Designing a nanobody against a Caloramator HNH endonuclease

This site on the HNH endonuclease from Caloramator mixes two kinds of chemistry. Its helical surface and nearby loops present leucine, methionine and aromatic side chains alongside acidic and basic ones. A binder must cover the nonpolar groups without leaving buried charges unpaired.

Target sequence: MFIDPKFKIALKCKECGKFKVFDIDLFKEKLGSFHCDCKNNILNYGIKGANIILEADCVFCNKKHRLKFKVRDIIEKPLKIINCPFTDFEIIFAGKNNSVDDIISKYESDMIELLKLLGFDIQVNLRRF

Starting nanobody (VHH): QVQLVETGGGLVQAGGSLRLSCAASGNNVYILPAGWFRQAPGKQRELVAAITEGGRTNYADSVKGRFTISRDNTKGSVYLQMNSLKPEDTAVYYCAAHLQARGRPASTYWGRGTQVTVSS

Modelled complex:
């Protein structure tokens, strides 16, 4: 096999504020729905031809976005960052190997230190599905 | 270019009230967890109050029931309402927050502080 159809995708749940990371295998499932531990549905995806359609709630603008990308642009690149169309903040991180885990770690490293100073202990949930 | 700016400090008599504000400067900046710290002369910096982006709060025991932290996500601001002020509340008050700016990883910022002086 020359193309690996597996990748990770991460985004924040707008209800609880935690990053959630999901594994996707396009050879197994052409459709999927992902929920936070708080049971909120935070991401849906579907394959239509050579395209993937993502539907996600945005923590920054509070709107649901339907976003379309070529499948090859996600599975053939180490990392793809997807922005909110209204605020241009980065909302969805998709990629191979550890690239999603690494970028989430950078986003949250300073947050974890601040949360300790603020008297909150927070577990980073980068591996939950 | 991104800064946290504290306002609302000043001189007030014991038993009085002040409202501190902390605002992120710049366009398209979103405040994540935030808090207020204070440092009195000759003392270590201490936590006063904290709030998460979802509204969960934490207070130092010395201010519980007197101080209230709140946030306005649409204005990008965090507030500290200080009631029943005492001379021991005299300090420089600092805002700290984790800020998300366009095209950058989120990072922690500290304001320069605002003086609060409570006279007897």
């Amino acid at each position: 096999m020359f193309i690996d159809p597996k990748f990770k995708i991460a985004l924040k749940c707008k209800e609880c504020g935690k990053f959630k990371v999901f594994d996707i295998d396009l050879f197994k499932e052409k459709l999927g729905s992902f929920h936070c531990d708080c049971k909120n549905n935070i991401l849906n995806y579907g394959i239509k031809g050579a395209n993937i359609i993502l539907e996600a709630d945005c923590v920054f603008c509070n709107k649901k976005h339907r976003l379309k990308f070529k499948v090859r642009d996600i599975i053939e690149k180490p990392l793809k960052i997807i922005n909110c169309p209204f605020t241009d903040f980065e909302i969805i991180f998709a990629g191979k190997n550890n690239s999603v885990d690494d970028i989430i770690s950078k986003y949250e490293s300073d947050m974890i230190e601040l949360l300790k100073l603020l008297g909150f202990d927070i577990q980073v949930n980068l591996r939950r599905f | 270019q991104v800064q946290l700016v504290e306002t609302g400090g000043g001189l007030v008599q014991a038993g009085g009230s002040l409202r501190l504000s902390c605002a992120a400067s710049g366009n398209n900046v979103y405040i994540l967890p935030a808090g207020w710290f204070r440092q009195a002369p000759g003392k270590q910096r201490e936590l006063v109050a904290a709030i998460t982006e979802g509204g969960r709060t934490n207070y130092a025991d010395s201010v519980k029931g007197r101080f209230t932290i709140s946030r306005d996500n649409t204005k990008g601001s965090v507030y500290l309402q200080m009631n029943s002020l005492k001379p021991e509340d005299t300090a420089v008050y600092y805002c700290a927050a984790h800020l998300q700016a366009r095209g950058r990883p989120a990072s922690t910022y500290w304001g320069r502080g605002t003086q609060v002086t409570v006279s007897s």

Residues are numbered sequentially along each chain, not by an antibody convention. Each trial mutates the best design so far, called the incumbent. All structures and binding effects here are computed and would need experiments to confirm them.

Trial 1. Swapped into the starting design, the CDR3 mutation R102K leaves predicted binding about the same. Arginine packs against target D88 and forms a salt bridge with it. Lysine, also long and positive, does both and reaches target F89 as well, with no clear benefit. The incumbent keeps R102.

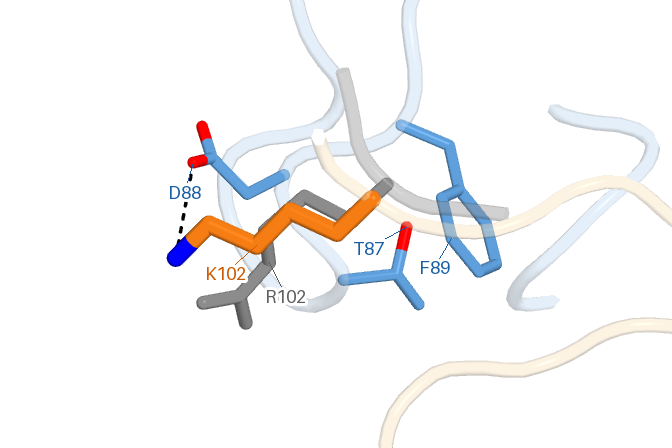
R102K beside target T87, D88 and F89, with the old side chain gray, the new one orange and target residues blue. Only one of the repeated predictions is pictured each time, with dashes for its possible hydrogen bonds; the text goes by what most predictions agree on, which may be fewer bonds.

Trial 2. According to the prediction, G35K in CDR1 and N58S in CDR2 together make the binder worse at holding the target. G35 only grazes target L118, while N58 hydrogen-bonds to that residue's backbone and rests against target F120. The variant cannot be placed reliably. Lysine may bring unwelcome bulk and charge near a leucine, or serine may be too short for the hydrogen bond. Both mutations are dropped.

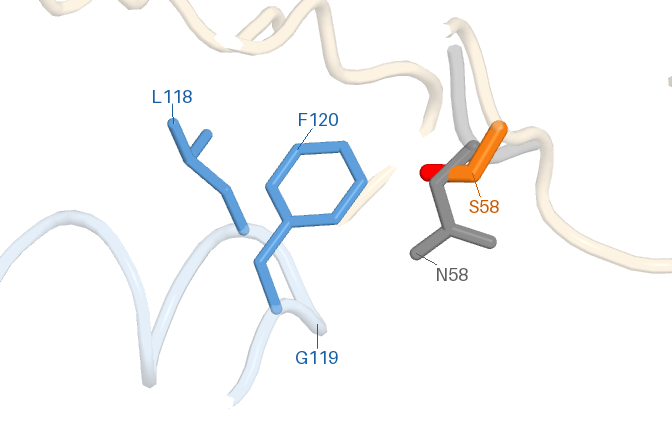
N58S near target L118, G119 and F120, with the variant laid onto the earlier design's pose.

Trial 3. If the binder carries R104K in CDR3, it is expected to bind about as strongly. Arginine has no lasting contact with the target, and lysine merely brushes target E90 and Y107. This exchange of positive side chains probably lies too far toward the periphery to matter, and R104 stays.

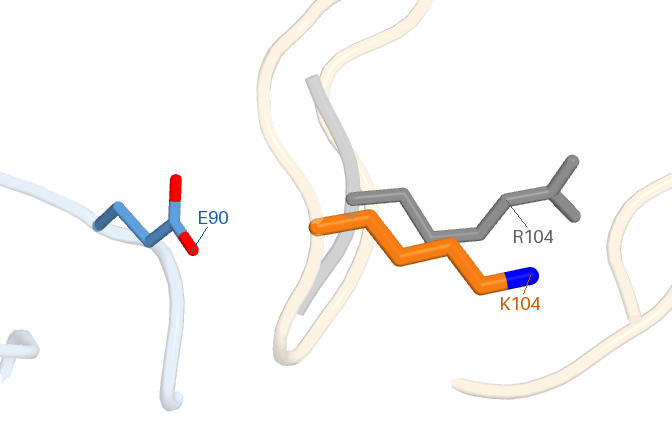
R104K with target E90.

Trial 4. Introduced into the incumbent, R102D impairs predicted binding. The arginine that pairs with target D88 becomes a short acid, and the model no longer settles on a convincing complex. Repulsion between the aspartates is a likely cause, perhaps compounded by lost packing. The mutation is discarded.

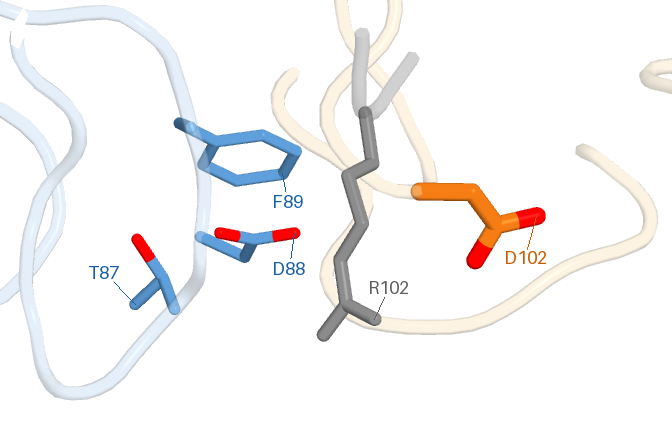
R102D beside target T87, D88 and F89.

Trial 5. In the model, P33V in CDR1 makes the binder far better at holding the target. Proline lies against target M111 and L115, whereas valine contacts L115, L118 and F120. In CDR2, binder T52 and E53 now pack against target L126, and E53 forms a backbone-to-backbone hydrogen bond with it. The branched side chain seems to suit this nonpolar patch, and removing proline's constraint may help the neighboring loop settle. The V33 design becomes the incumbent.

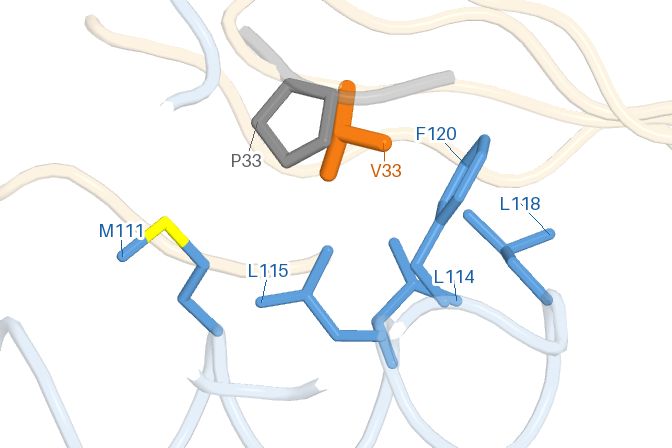
P33V among target M111, L114, L115, L118 and F120.

Trial 6. With H98Y in CDR3, the binder is predicted to bind about as strongly as the incumbent. Both rings lie against target D110 and M111, and tyrosine adds a hydrogen bond to the backbone of target Y107. That bond brings no evident gain here, possibly because it replaces bonds to water. The incumbent retains H98.

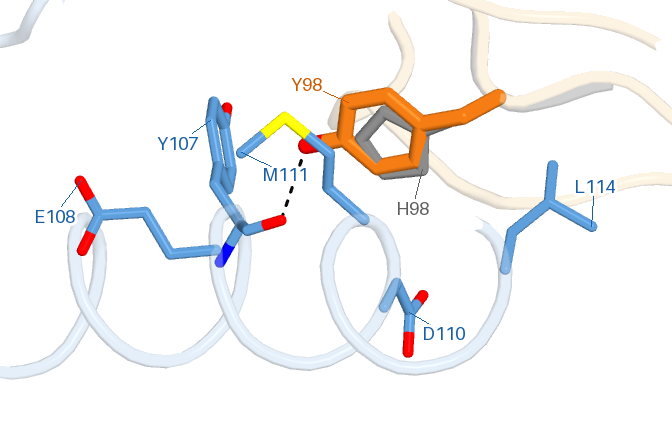
H98Y near target Y107, E108, D110, M111 and L114.

Trial 7. Placed in CDR1, Y30F makes little difference to computed binding. Phenylalanine packs against target F60 and F89 just as tyrosine does. The shared aromatic ring appears to do the work, with the hydroxyl dispensable in this design. Y30 remains.

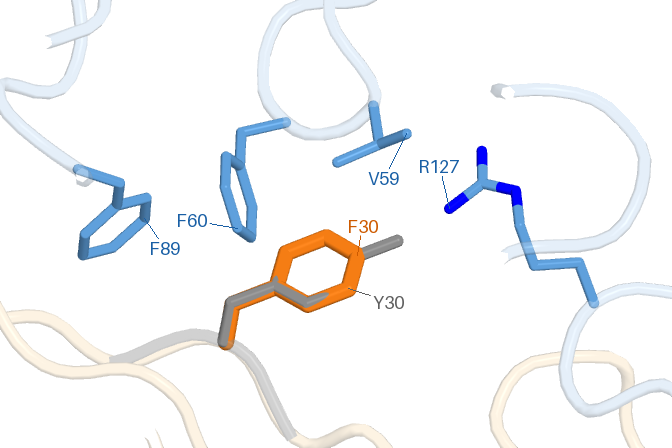
Y30F with target V59, F60, F89 and R127.

Trial 8. The prediction is that A106L in CDR3 makes the binder far worse at holding the target. Leucine contacts target Y107, as alanine does, but the damage appears elsewhere. Binder V33 loses target L118 and F120, and binder T52 loses target L126. In this incumbent, the added bulk may shift the binder off its nonpolar patch without finding a new partner. The mutation is not kept.

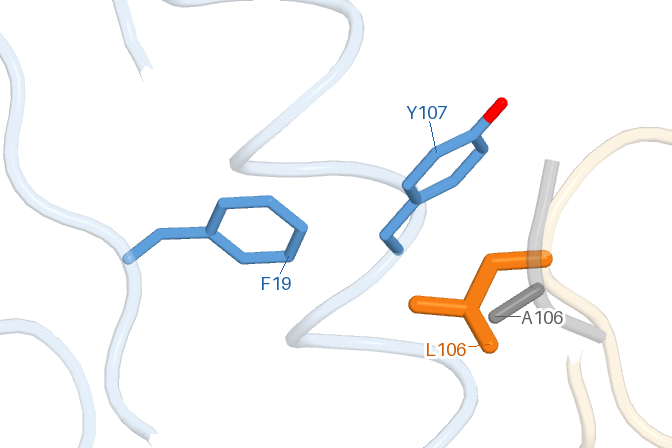
A106L beside target F19 and Y107.

Trial 9. If the binder takes both N28Y in CDR1 and R102N in CDR3, it is expected to bind far less strongly. In the incumbent, N28 lightly touches target F89, while R102 packs against target D88 and F89 and hydrogen-bonds to the backbone of target T87. No dependable arrangement emerges for the variant. Asparagine may lack the reach of arginine, or tyrosine may crowd the same target loop. The pair is rejected with the cause unresolved.

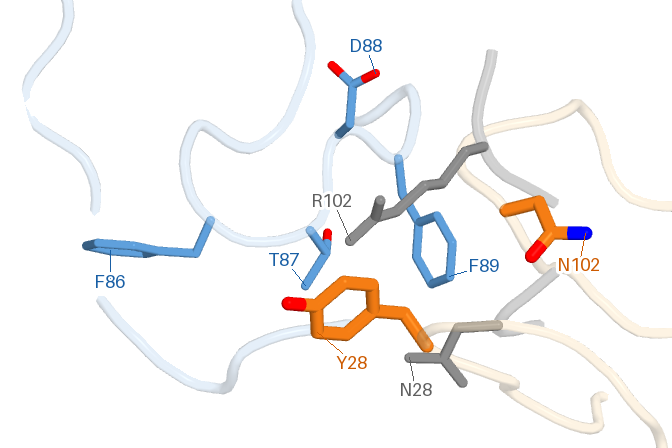
R102N and N28Y around target F86, T87, D88 and F89.

Trial 10. Swapped in together, L32K in CDR1 and A96W in CDR3 severely impair predicted binding. L32 makes only glancing contact with target K12 and L126, and A96 with target L114. The variant's position on the target is uncertain. The new lysine could repel target K12, and tryptophan could overfill the space that alanine occupies. Either might explain the loss, and neither is retained.

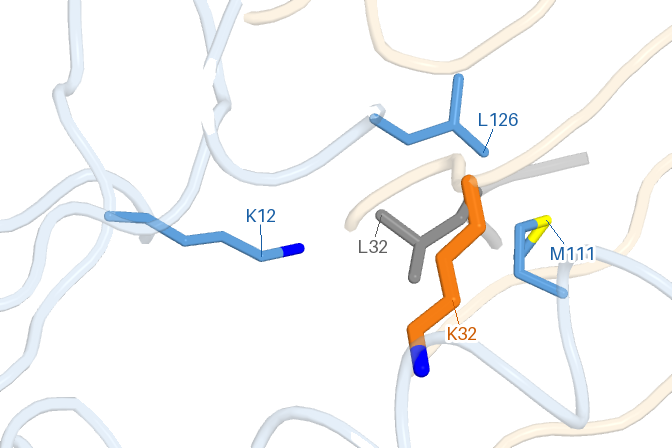
L32K near target K12, M111 and L126.

Trial 11. According to the model, I51W in CDR2 combined with A97V in CDR3 makes the binder worse at holding the target. Despite the added bulk, position 51 still only skims target F120, and position 97 target L114. Binder V33 trades target L118 and F120 for M111, and binder T52 loses target L126. Binder N28 gains packing on target F89 and a hydrogen bond to the T87 backbone, apparently too little to compensate. One or both larger side chains may reposition the loops, and the incumbent stands.

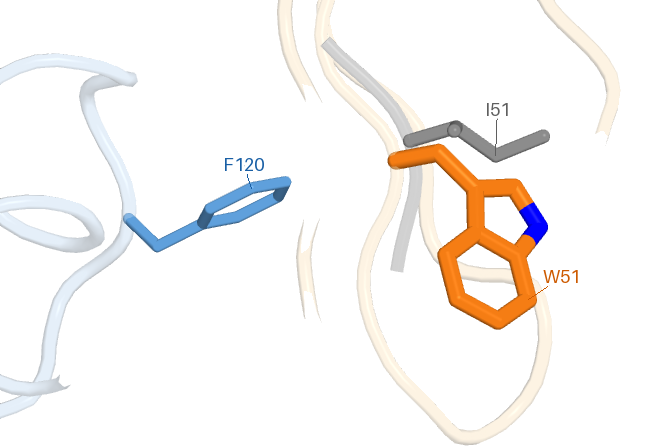
I51W with target F120.

Trial 12. Given L32F in CDR1, the binder is predicted to bind more strongly. Where leucine just reaches target K12 and L126, phenylalanine packs against target K12, F60 and M111. Its broad ring plausibly fills space between an aromatic side chain, a methionine and the hydrocarbon stem of a lysine. F32 joins V33 in the new incumbent.

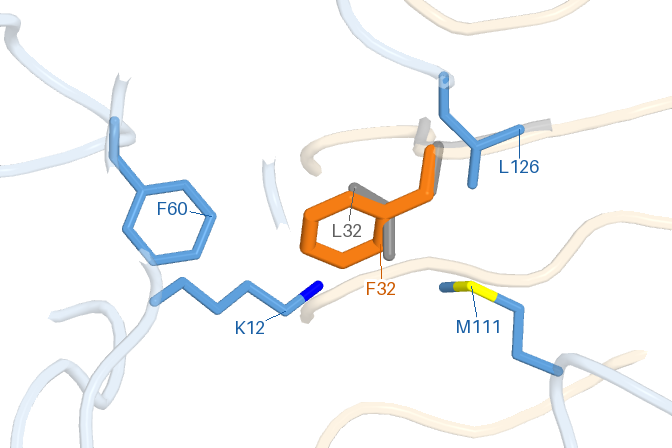
L32F among target K12, F60, M111 and L126.

Trial 13. Introduced together into CDR3, H98Y and A106L boost predicted binding. Y98 keeps histidine's packing on target D110 and M111 and adds the hydrogen bond to the target Y107 backbone. L106 contacts target F19 as well as Y107, and binder V33 gains target L126. Binder S107 and the backbone of binder T108 give up hydrogen bonds to target D110.

Tried separately, H98Y is neutral and A106L strongly harmful, but both of those trials lack F32. The gain could therefore reflect cooperation within the pair, help from F32, or both. Both mutations enter the incumbent.

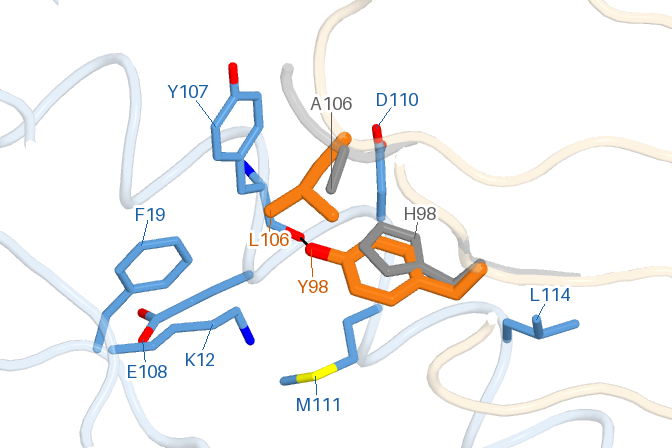
H98Y and A106L with target K12, F19, Y107, E108, D110, M111 and L114.

Trial 14. By the prediction, Y30L in CDR1 makes the binder far worse at holding the target. In this incumbent, Y30 hydrogen-bonds to target R127 besides packing against target F60 and F89. Leucine still meets both phenylalanines but cannot make the bond. Binder F32 also loses target K12, V33 loses target L126, and T52 loses its hydrogen bond to the L126 backbone. Since phenylalanine is tolerated in trial 7, the missing flat ring may matter more than the hydroxyl, though the backgrounds differ. Y30 is kept.

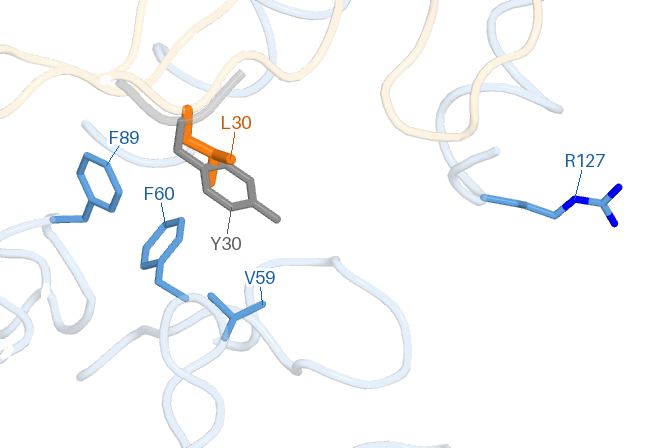
Y30L with target V59, F60, F89 and R127.

Trial 15. If the binder receives R102L in CDR3, it is expected to bind about as strongly. Arginine has no salt bridge in this incumbent and simply packs against target D88 and F89, as leucine also does. Together with the earlier variants, this suggests that enough hydrocarbon to lie along the target loop matters more than positive charge. With no gain, R102 stays.

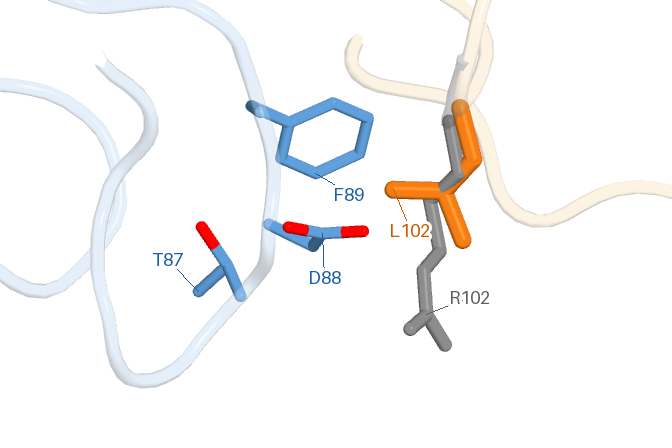
R102L beside target T87, D88 and F89.

Trial 16. Substituted into the incumbent, L106G in CDR3 weakens predicted binding. Leucine's packing against target F19 and Y107 gives way to faint contact with target Y107 and D110. Binder V33 and E53 lose their packing on target L126, and binder T52 its hydrogen bond to that backbone. In this setting leucine appears to brace the wider interface, whereas glycine offers no side chain and may loosen the loop. L106 remains.

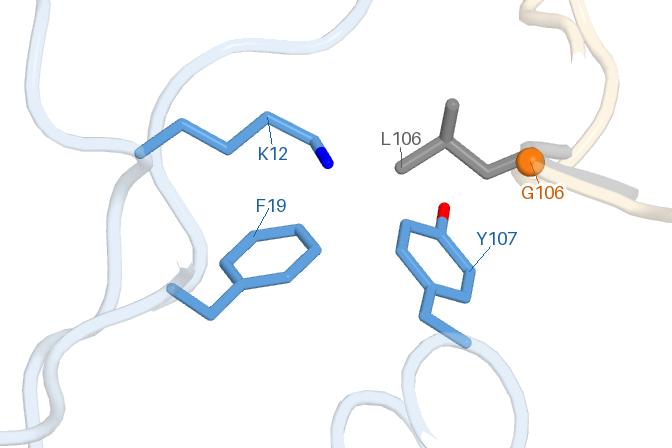
L106G near target K12, F19 and Y107.

Trial 17. In the prediction, Y30H in CDR1 and L106S in CDR3 together make the binder worse at holding the target. Histidine preserves packing on target F60 and F89 but not the hydrogen bond to target R127. Serine loses target F19 and only brushes target K12 and Y107.

Binder Y98 switches its hydrogen bond from the target Y107 backbone to target K12, binder S107 regains target D110, and binder F32 reaches target L126. However, binder T52 loses its hydrogen bond to L126, and E53 its packing there. The smaller, more polar side chains probably cover the aromatic surfaces less well, although their effects cannot be separated. Both are dropped.

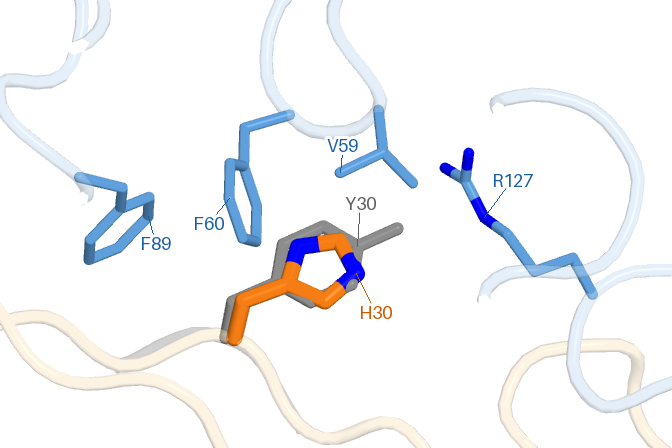
Y30H with target V59, F60, F89 and R127.

The best design overall comes from trial 13 and carries L32F, P33V, H98Y and A106L. It is predicted to bind far better than the starting nanobody, and its interface is modelled with confidence.

Final sequence: QVQLVETGGGLVQAGGSLRLSCAASGNNVYIFVAGWFRQAPGKQRELVAAITEGGRTNYADSVKGRFTISRDNTKGSVYLQMNSLKPEDTAVYYCAAYLQARGRPLSTYWGRGTQVTVSS

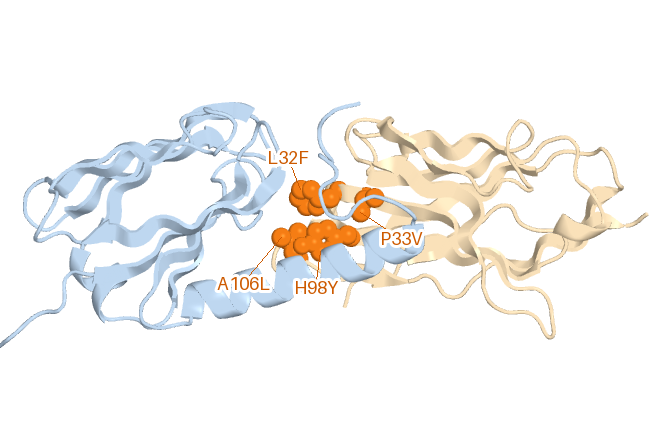
The whole final complex, with the target pale blue, the binder pale orange and side chains that differ from the start as orange spheres.

The predictions favor close nonpolar packing on this target. A compact, branched valine at binder position 33 gives the clearest gain, covering target L115, L118, F120 and L126. Binder framework residues F37, L47 and W110 extend that coverage over target L117 and L118. In CDR2, binder T52, E53 and G54 hydrogen-bond to the target L126 backbone, E53 pairs with target R127, and N58 bonds to the target L118 backbone.

Aromatic rings are favored at binder position 30, against target F60 and F89, and at 32, against target K12 and F60. Around target Y107, the favored combination is tyrosine at binder position 98 with leucine at 106, in a design that already has F32. Binder position 102 accepts arginine, lysine or leucine.

The predictions argue against an acid facing target D88, leucine in place of the ring at binder position 30, and L106 without its accompanying mutations. Once that combination is in place, shrinking position 106 is also unfavorable. Added bulk or charge at binder positions 28, 35, 51, 96 and 97, or lysine at 32, warrants caution, though the evidence comes only from paired mutations. Several weaker variants keep their local packing while losing contacts with target L118, F120 or L126, so each mutation is best judged across the whole interface.